# Refining an antibody interface on a monooxygenase

The antibody Fv in this study covered a largely helical surface of antibiotic biosynthesis monooxygenase from Anaerolineae, where nonpolar and charged side chains lay together beside a strand and neighbouring loops.

Target sequence: MAYIYQVSFDIKPEQMNQIEIGASLERTAGYLRTLLPEAPGFITVRAMYALDYQESIHIVVETAWQTWDDLEGHRHSALAEDKVLMEFQPHISLQHLTVHLYEDMA

Starting Fv: VH: EVQLVESGGGLVQPGGSLRLSCAASGFTLKYDLIHWVRQAPGKGLEWVAYILADVDFTYYADSVKGRFTISADTSKNTAYLQMNSLRAEDTAVYYCARNNTRSTPKGKYSVYWGQGTLVTVSS VL: DIQMTQSPSSLSASVGDRVTITCRASQSIYNSVAWYQQKPGKAPKLLIYSASKLASGVPSRFSGSRSGTDFTLTISSLQPEDFATYYCQQMLFRQSFTFGQGTKVEIK

Computed backbone of the complex, before any changes:
């Protein structure tokens, strides 16, 4: 059973083009894959963007953890939010981020 | 002032190998998206591969997967395309191209192309 | 790979004509489309990015639009320097950056 830390936000097409979004997202995921293997219980990073959007592009960055306590340590660090903001500013700020915590029922 | 200069094209037999270079000036290759696009004589454009060098992310067209490798040497500001197991259908002019990946004050998308280098695969 | 079906393959038009070239993507790619002009012996030149945004230095007679997976390049009044081959390209990251087959515009 895995626990998912999901950070999501929207980018409007006038803010960033698809190459900029793709590169920023790849950098975010890459930084997290470099940093998080030291963290207890880290499983993986996943980054996605929606293909069915109309006015804005919905973007999702997820980290996966073995236990709830491992996820809580990750949440306290705010590392995922910090790396997202680093790669997507000035277009988004902390209040644009939505965080959801999931149990993966797979 | 942005320039891309391809080199390394030539005549090669089927099954052979060739390495193309794309020397960049006027920008730092590490932080941009570099790709190879080819055009067979009298034919349209075909995208081949791209690299985002600062995170070593690569992607390939199905027609070249397993045979071609894109890479970069950021200390030399140069990208490469290693082409192995070459086939007659790989005959083309090979362009390297650069897309900016970070927002600028103008927010403009830009693409710069090299002059191309000819690869001929023939017995 | 995502397919970009470009039409027509060629057309003939007179100076001053309105020219329309279309591409259909085989799946949703939002606005991740660029349009290029290529003249013989030259590298392609960017005209439109993000489906509808005009590239720097490109005349305003060029425009692009999107309706779902259908993308259109329009030249509102064709000029002598506009006869060339035009390509659409889809630019969705983590996918192949597939080109359309090209449209040759010939001036009569």
């Amino acid at each position: 059973m895995a626990y998912i830390y999901q950070v999501s936000f929207d980018i409007k097409p006038e803010q960033m083009n698809q190459i900029e979004i793709g590169a920023s997202l790849e950098r975010t995921a890459g930084y997290l894959r470099t940093l998080l293997p030291e963290a207890p219980g880290f499983i993986t990073v996943r980054a996605m963007y929606a293909l069915d959007y109309q006015e804005s592009i919905h973007i999702v960055v997820e980290t996966a953890w073995q236990t709830w306590d491992d996820l809580e340590g990750h949440r306290h660090s705010a590392l995922a939010e910090d790396k997202v903001l680093m790669e997507f500013q000035p277009h988004i700020s902390l209040q644009h981020l939505t965080v959801h915590l999931y149990e993966d029922m797979a | 002032e942005v320039q891309l200069v391809e080199s390394g094209g030539g005549l090669v037999q089927p099954g052979g190998s060739l390495r193309l270079s794309c020397a960049a000036s006027g920008f730092t290759l590490k932080y941009d998206l570099i790709h190879w696009v080819r055009q067979a004589p009298g034919k349209g454009l075909e995208w081949v591969a791209y690299i985002l060098a600062d995170v070593d992310f690569t992607y390939y067209a199905d027609s070249v997967k397993g045979r071609f490798t894109i890479s970069a040497d950021t200390s030399k500001n140069t990208a490469y395309l290693q082409m192995n197991s070459l086939r007659a259908e790989d005959t083309a002019v090979y362009y390297c191209a650069r897309n900016n990946t970070r927002s600028t004050p103008k927010g403009k998308y830009s693409v710069y192309w090299g002059q191309g280098t000819l690869v001929t695969v023939s017995s | 790979d995502i397919q970009m079906t470009q039409s027509p393959s060629s057309l003939s038009a007179s100076v001053g004509d309105r020219v329309t070239i279309t591409c259909r993507a085989s799946q949703s790619i939002y606005n991740s489309v660029a349009w290029y002009q290529q003249k013989p012996g030259k590298a392609p030149k960017l005209l439109i990015y993000s489906a509808s945004k005009l590239a720097s230095g490109v005349p305003s007679r060029f425009s692009g639009s999107r309706s779902g997976t259908d993308f259109t390049l329009t030249i509102s009044s064709l000029q002598p320097e506009d006869f060339a081959t035009y390509y659409c390209q889809q630019m969705l990251f983590r996918q192949s950056f597939t080109f359309g087959q090209g449209t040759k515009v010939e001036i009569k």

All structures, and all verdicts on whether an edit helped, hurt or left binding alone, came from computation rather than measurement. Binder residues are marked heavy or light and numbered sequentially along each chain; unmarked residues belong to the target. Each variant was made from the baseline, the best design up to that point.

## The helical face and its neighbouring loops

The first variant was heavy D54Q + light Y30F + light L92F. The aspartate had formed a salt bridge with R27, the tyrosine had rested against P13, Y53, Q54 and I57, and the leucine against Y49 and L51. Predicted binding was essentially unchanged, so the baseline stayed. Heavy Q54 hydrogen-bonded to R27, light F30 kept Y53 and I57, and light F92 met Q18 and Y49. A neutral hydrogen bond may have substituted for the salt bridge.

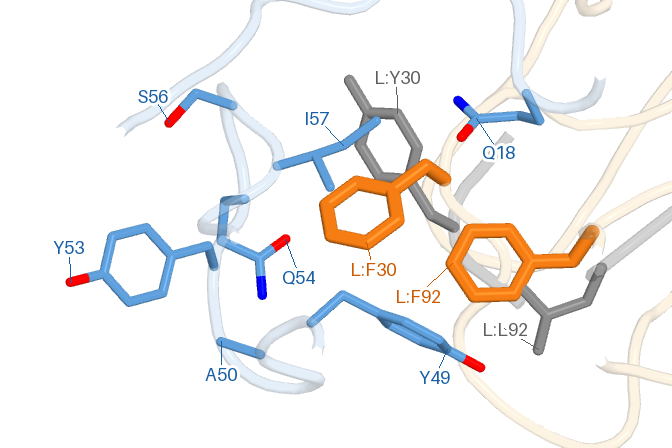
Light Y30F + light L92F near target Q18, Y49 and Y53, with old side chains gray, new ones orange and target residues blue. Dashes in these pictures mark polar contacts in a single prediction; some don't hold up in repeat predictions, and the text doesn't count them.

Heavy F57T + light Y30T + light M91L replaced a ring lying on E26, the same loop-facing tyrosine and a methionine against I19. This variant was predicted to bind more tightly and became the baseline. Heavy T57 kept E26, light T30 settled against L51 and Y53, and light L91 kept I19, which light F93 now reached too. Smaller side chains may have allowed closer seating.

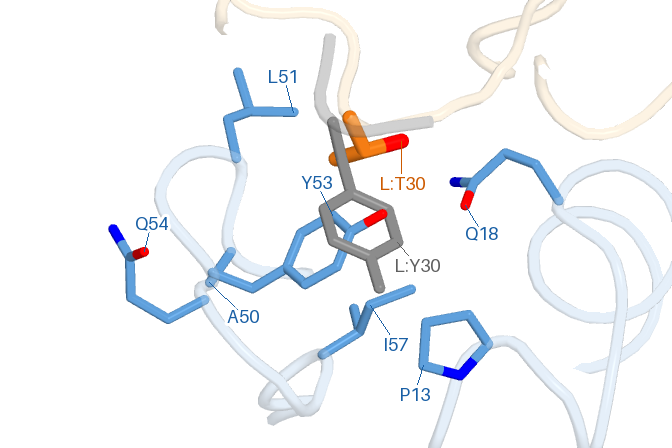
Light Y30T beside target P13, L51 and Y53.

In light K53N + light F93Y, the lysine had hydrogen-bonded to the P13 backbone, while the phenylalanine had covered I19, G22, A23 and E26. A predicted loss followed. Light N53 had no lasting contact, and light Y93 bonded to E26 but left I19. The new polar link apparently did not repay what was given up.

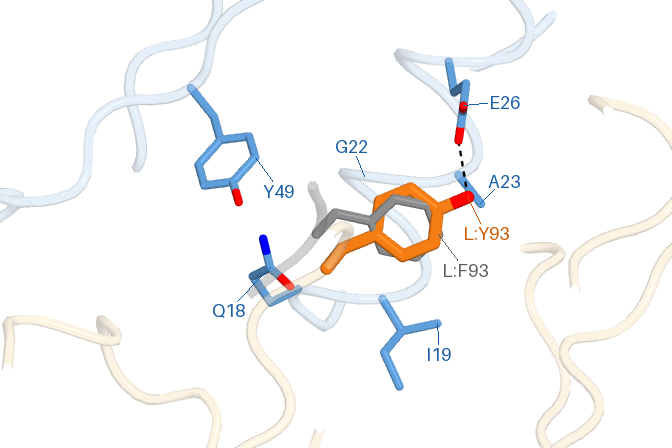
Light F93Y among target I19, G22, A23 and E26.

Next, heavy Y109F + light L92S altered a tyrosine lying on N17 and I19 and the leucine beside Y49 and L51. The pair was predicted to bind more weakly. Heavy F109 retained both partners, whereas light S92 only grazed Y49, and light-chain hydrogen bonds to the L51 and P13 backbones disappeared. Lost nonpolar bulk at light 92 was a plausible cause.

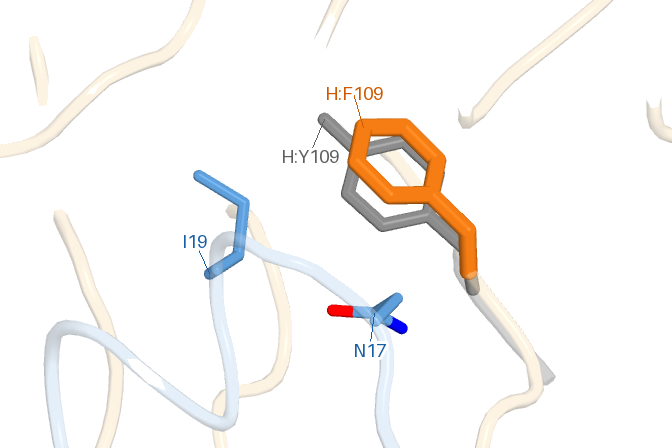
Heavy Y109F beside target N17 and I19.

Heavy N100L + light F93I changed an asparagine that scarcely reached I19 and the ring spanning the helix. The predicted loss was large. Heavy L100 added no contact, while light I93 kept the backbone hydrogen bond to Y49 but covered only G22. A branched side chain probably could not match a flat ring over the small G22 and A23.

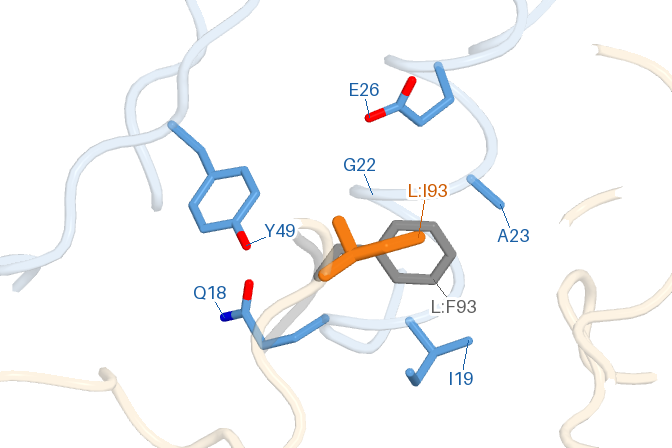
Light F93I near target G22, A23 and Y49.

## Around target Q18 and the light CDR1

Heavy N99D + light N31I + light S32G edited two asparagines, the first barely reaching I19 and the second P13 and Y53, plus a serine resting on Q18. The result was a predicted gain, and all three edits were carried forward. Light I31 now packed against P13 and Y53, while heavy D99 and light G32 made only glancing contact. Isoleucine suits proline and tyrosine rings, making this a likely contribution, though it was not tested alone.

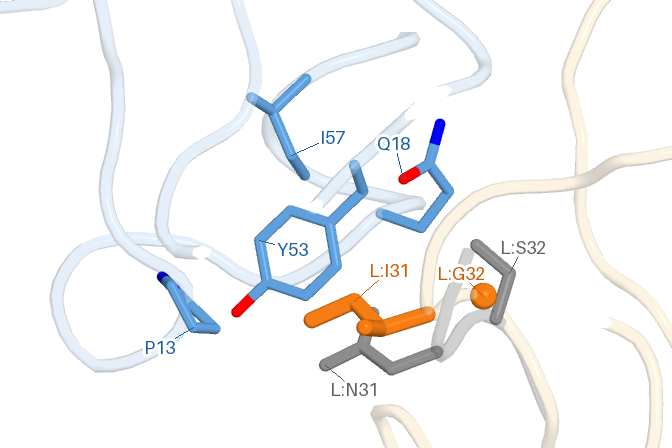
Light N31I + light S32G near target P13, Q18 and Y53.

Light S28T + light T30I + light F93Y involved a serine bonded to the L51 backbone, a threonine now bonded to Q18, and the helix-covering phenylalanine. This combination was predicted to bind much more weakly. No reliable pose emerged, so contacts could not explain the result, although isoleucine lacks the hydroxyl that threonine offered Q18.

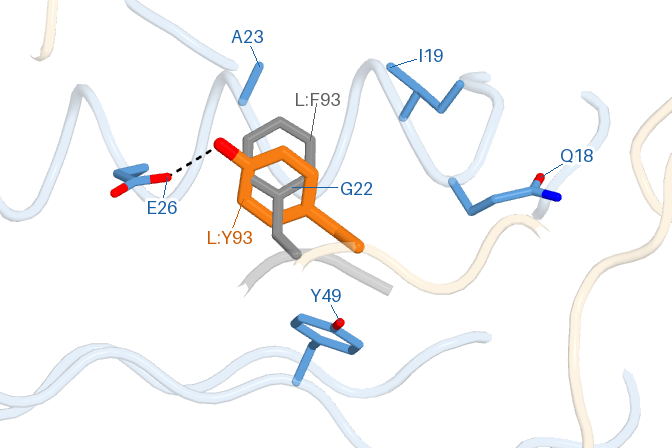
Light F93Y with target I19, G22 and E26.

## The charged surface around target E20 and R27

Before heavy L52D + heavy S103K + light L92M, the heavy leucine had touched A23 and E26, the serine had bonded to E20, and the light leucine had met Y49 and L51. A large predicted loss resulted, with no trustworthy placement of the binder. Repulsion between the new aspartate and E26 was one possible cause.

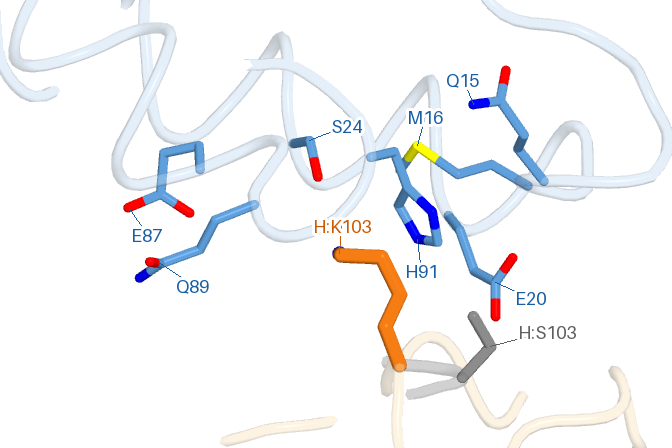
Heavy S103K, overlaid on the baseline pose, near target E20, E87 and H91.

Heavy D54L + heavy S103E exchanged the salt-bridge partner of R27 and the hydrogen-bond partner of E20. Binding was predicted to be far weaker. Heavy L54 lay against R27 and Y31 but could not pair with the charge, and heavy E103 found no stable contact, perhaps repelled by E20. Losing both polar links probably outweighed the added packing.

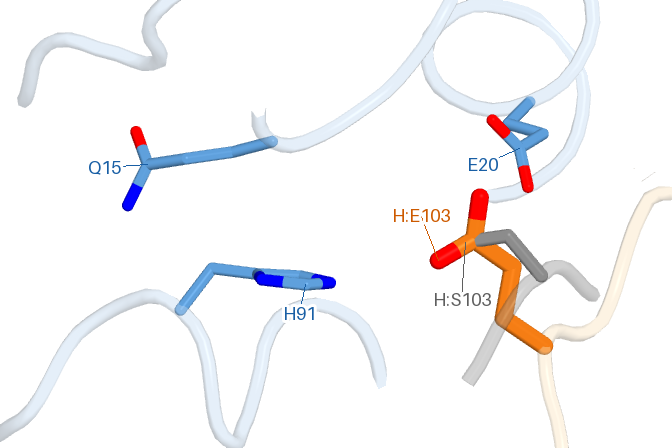
Heavy S103E near target Q15, E20 and H91.

With heavy V55H + light L91M + light L92V, the valine had rested on E26 and R27, the first leucine on I19 and the second on Y49 and L51. The variant showed a large predicted loss. Its pose shifted: heavy H55 bonded to the R27 backbone, light M91 touched Q18 and I19, and light V92 kept only L51. Light-chain hydrogen bonds to L51 and Q18 vanished, suggesting that local additions came at the expense of overall fit.

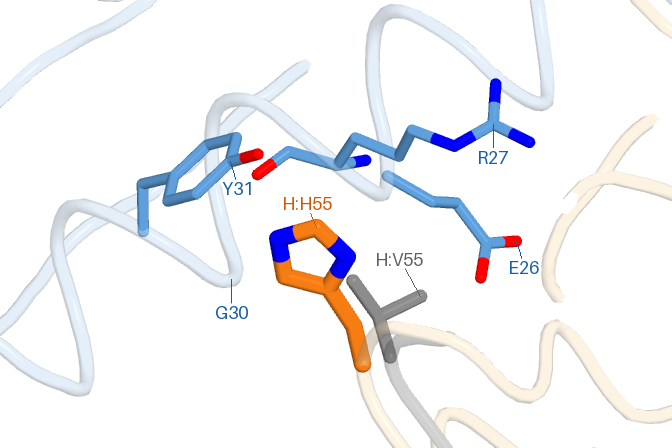
Heavy V55H beside target R27, G30 and Y31.

## The light chain over target Q18 and I19

Heavy S103Y + light L91K + light F93Y replaced the serine bonded to E20 and two nonpolar neighbours of I19. It was predicted to bind much more weakly, and its pose was too uncertain to interpret. Burying a lysine charge against I19 would plausibly be costly.

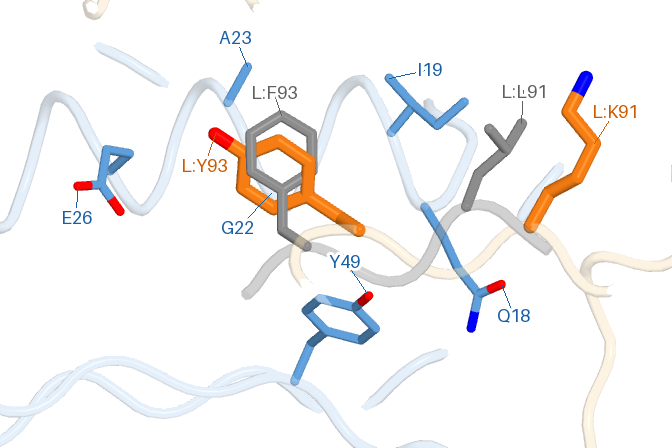
Light L91K + light F93Y near target Q18, I19 and E26.

In light T30I + light G32D + light K53R, the threonine had bonded to Q18 and touched L51, the glycine had skimmed Q18, and the lysine now only brushed P13 and E14. This brought a predicted loss. Light I30 met Y53, light D32 hydrogen-bonded to Q18 and light R53 reached E14. However, light I31 left P13, and light S28 and light L92 lost their holds on L51, which may have cost more than the new contacts supplied.

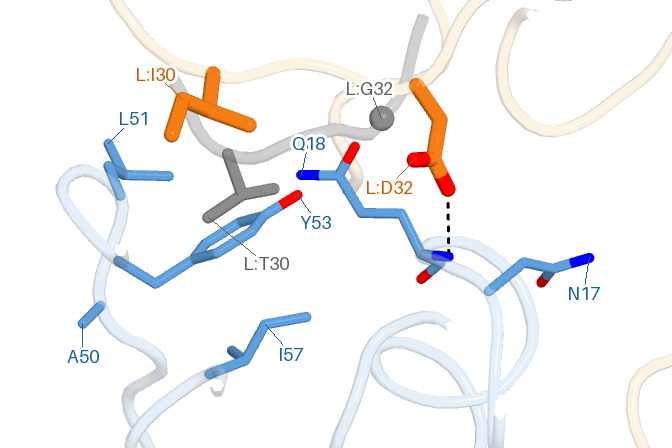
Light T30I + light G32D near target Q18, L51 and Y53.

## The heavy CDR2 and CDR3 along the helix

Heavy L52M + heavy D99G + light L92N changed the leucine on A23 and E26, an aspartate at the edge of I19, and the leucine on Y49 and L51. Predicted binding fell sharply. Heavy M52 touched A23 and R27, heavy G99 had no steady partner, and light N92 hardly reached Y49. As with serine, a polar residue at light 92 seemed a poor match for that nonpolar patch.

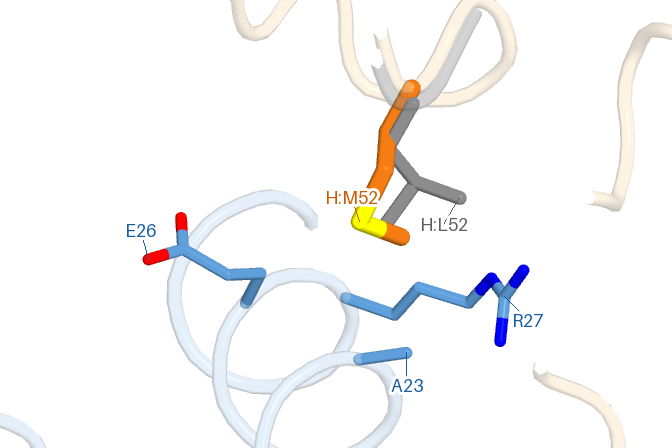
Heavy L52M beside target A23, E26 and R27.

Heavy D54G + light S28Q + light L91D edited the partners of R27, the L51 backbone and I19, respectively. The outcome was a large predicted loss. Heavy G54 and light Q28 made no persistent contact, while light D91 remained against I19. Two missing polar links and a carboxylate on a hydrophobic surface could each have contributed.

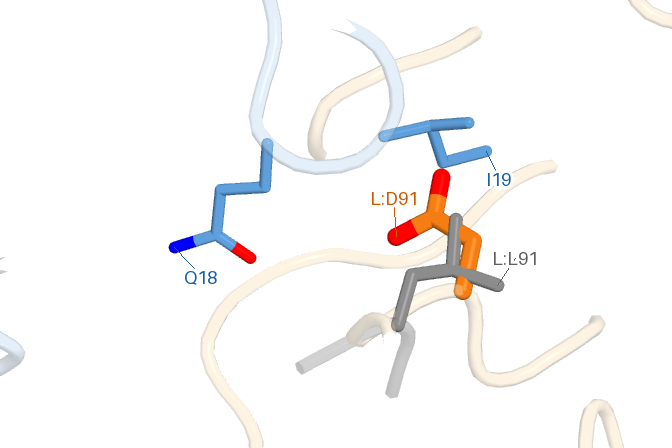
Light L91D beside target Q18 and I19.

For heavy T57V + heavy R102Y + heavy S103P, the threonine had touched E26, the arginine had sat near the similarly charged R27, and the serine had bonded to E20. The variant was predicted to bind more weakly. Heavy V57 kept E26, heavy Y102 grazed R27 and heavy P103 met E87. Any relief of repulsion was apparently outweighed by lost links, including the E20 bond and the salt bridge from heavy D54.

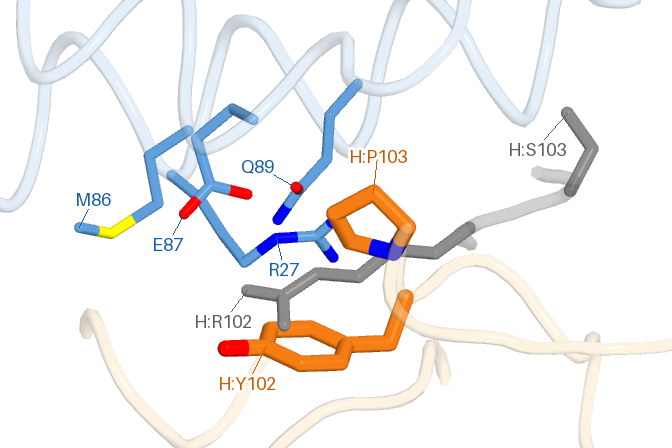
Heavy R102Y + heavy S103P near target R27 and E87, with the baseline overlaid on the variant's pose.

Heavy S103T + heavy G107S altered the serine bonded to E20 and a glycine without a steady partner. A predicted gain made this the new baseline. Heavy T103 bonded to E20 through both backbone and side chain and also packed against it, while heavy S107 made no lasting contact. Threonine probably helped by keeping the hydroxyl and adding a methyl group, though heavy S107 may have influenced loop shape.

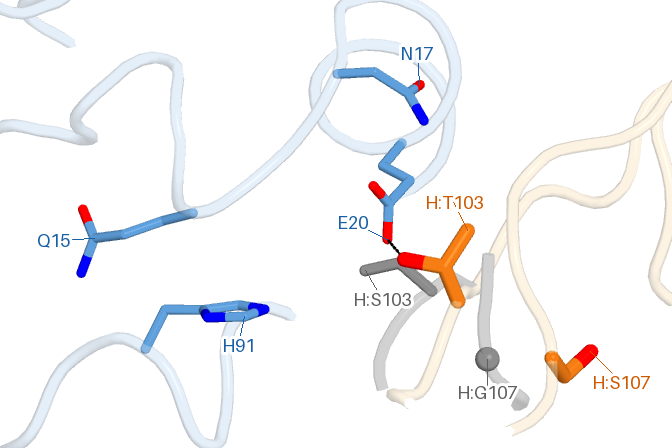
Heavy S103T + heavy G107S near target N17 and E20.

Heavy L52P + light L91A replaced one leucine spanning A23, E26 and R27 and another against I19. The pair was predicted to bind far more weakly and gave no dependable pose. Both edits removed nonpolar bulk, and proline may also have distorted the heavy CDR2.

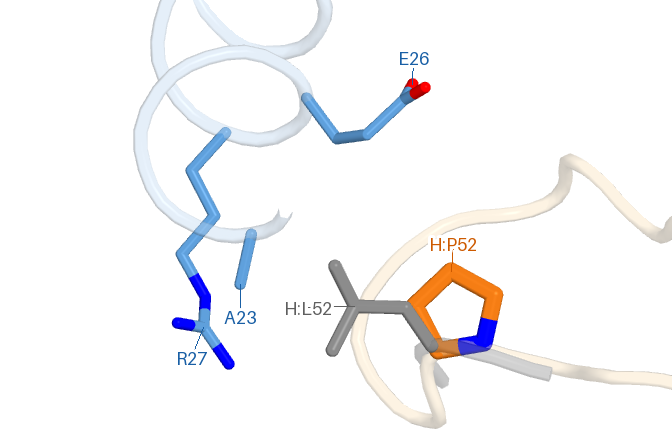
Heavy L52P, overlaid on the baseline pose, beside target A23, E26 and R27.

## The whole interface

The best design combined heavy F57T + heavy N99D + heavy S103T + heavy G107S with light Y30T + light N31I + light S32G + light M91L. It was predicted to bind much more tightly than the start, with a confidently modelled interface.

Final Fv: VH: EVQLVESGGGLVQPGGSLRLSCAASGFTLKYDLIHWVRQAPGKGLEWVAYILADVDTTYYADSVKGRFTISADTSKNTAYLQMNSLRAEDTAVYYCARDNTRTTPKSKYSVYWGQGTLVTVSS VL: DIQMTQSPSSLSASVGDRVTITCRASQSITIGVAWYQQKPGKAPKLLIYSASKLASGVPSRFSGSRSGTDFTLTISSLQPEDFATYYCQQLLFRQSFTFGQGTKVEIK

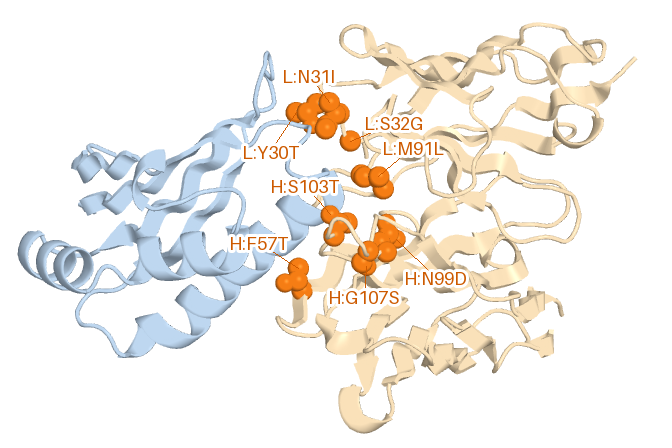
The final complex, with the target pale blue, the binder pale orange and side chains differing from the start as orange spheres.

Because edits came in groups, preferences at single positions remained inferences. The predictions favored nonpolar cover over the helix: leucine at light 91 against I19, phenylalanine at light 93 across G22 and A23, and leucine at heavy 52 alongside. Next to the helix, they favored leucine at light 92 against Y49, with phenylalanine apparently tolerated, and isoleucine at light 31 against P13 and Y53.

Around that core, they favored compact polar partners: aspartate, or possibly glutamine, at heavy 54 for R27, serine at light 28 for the L51 backbone, and threonines at heavy 57, heavy 103 and light 30 for E26, E20 and Q18. They disfavored charge against I19, tyrosine or isoleucine at light 93, small or polar residues at light 92, bulky or charged residues at heavy 103, and new contacts that displaced established hydrogen bonds.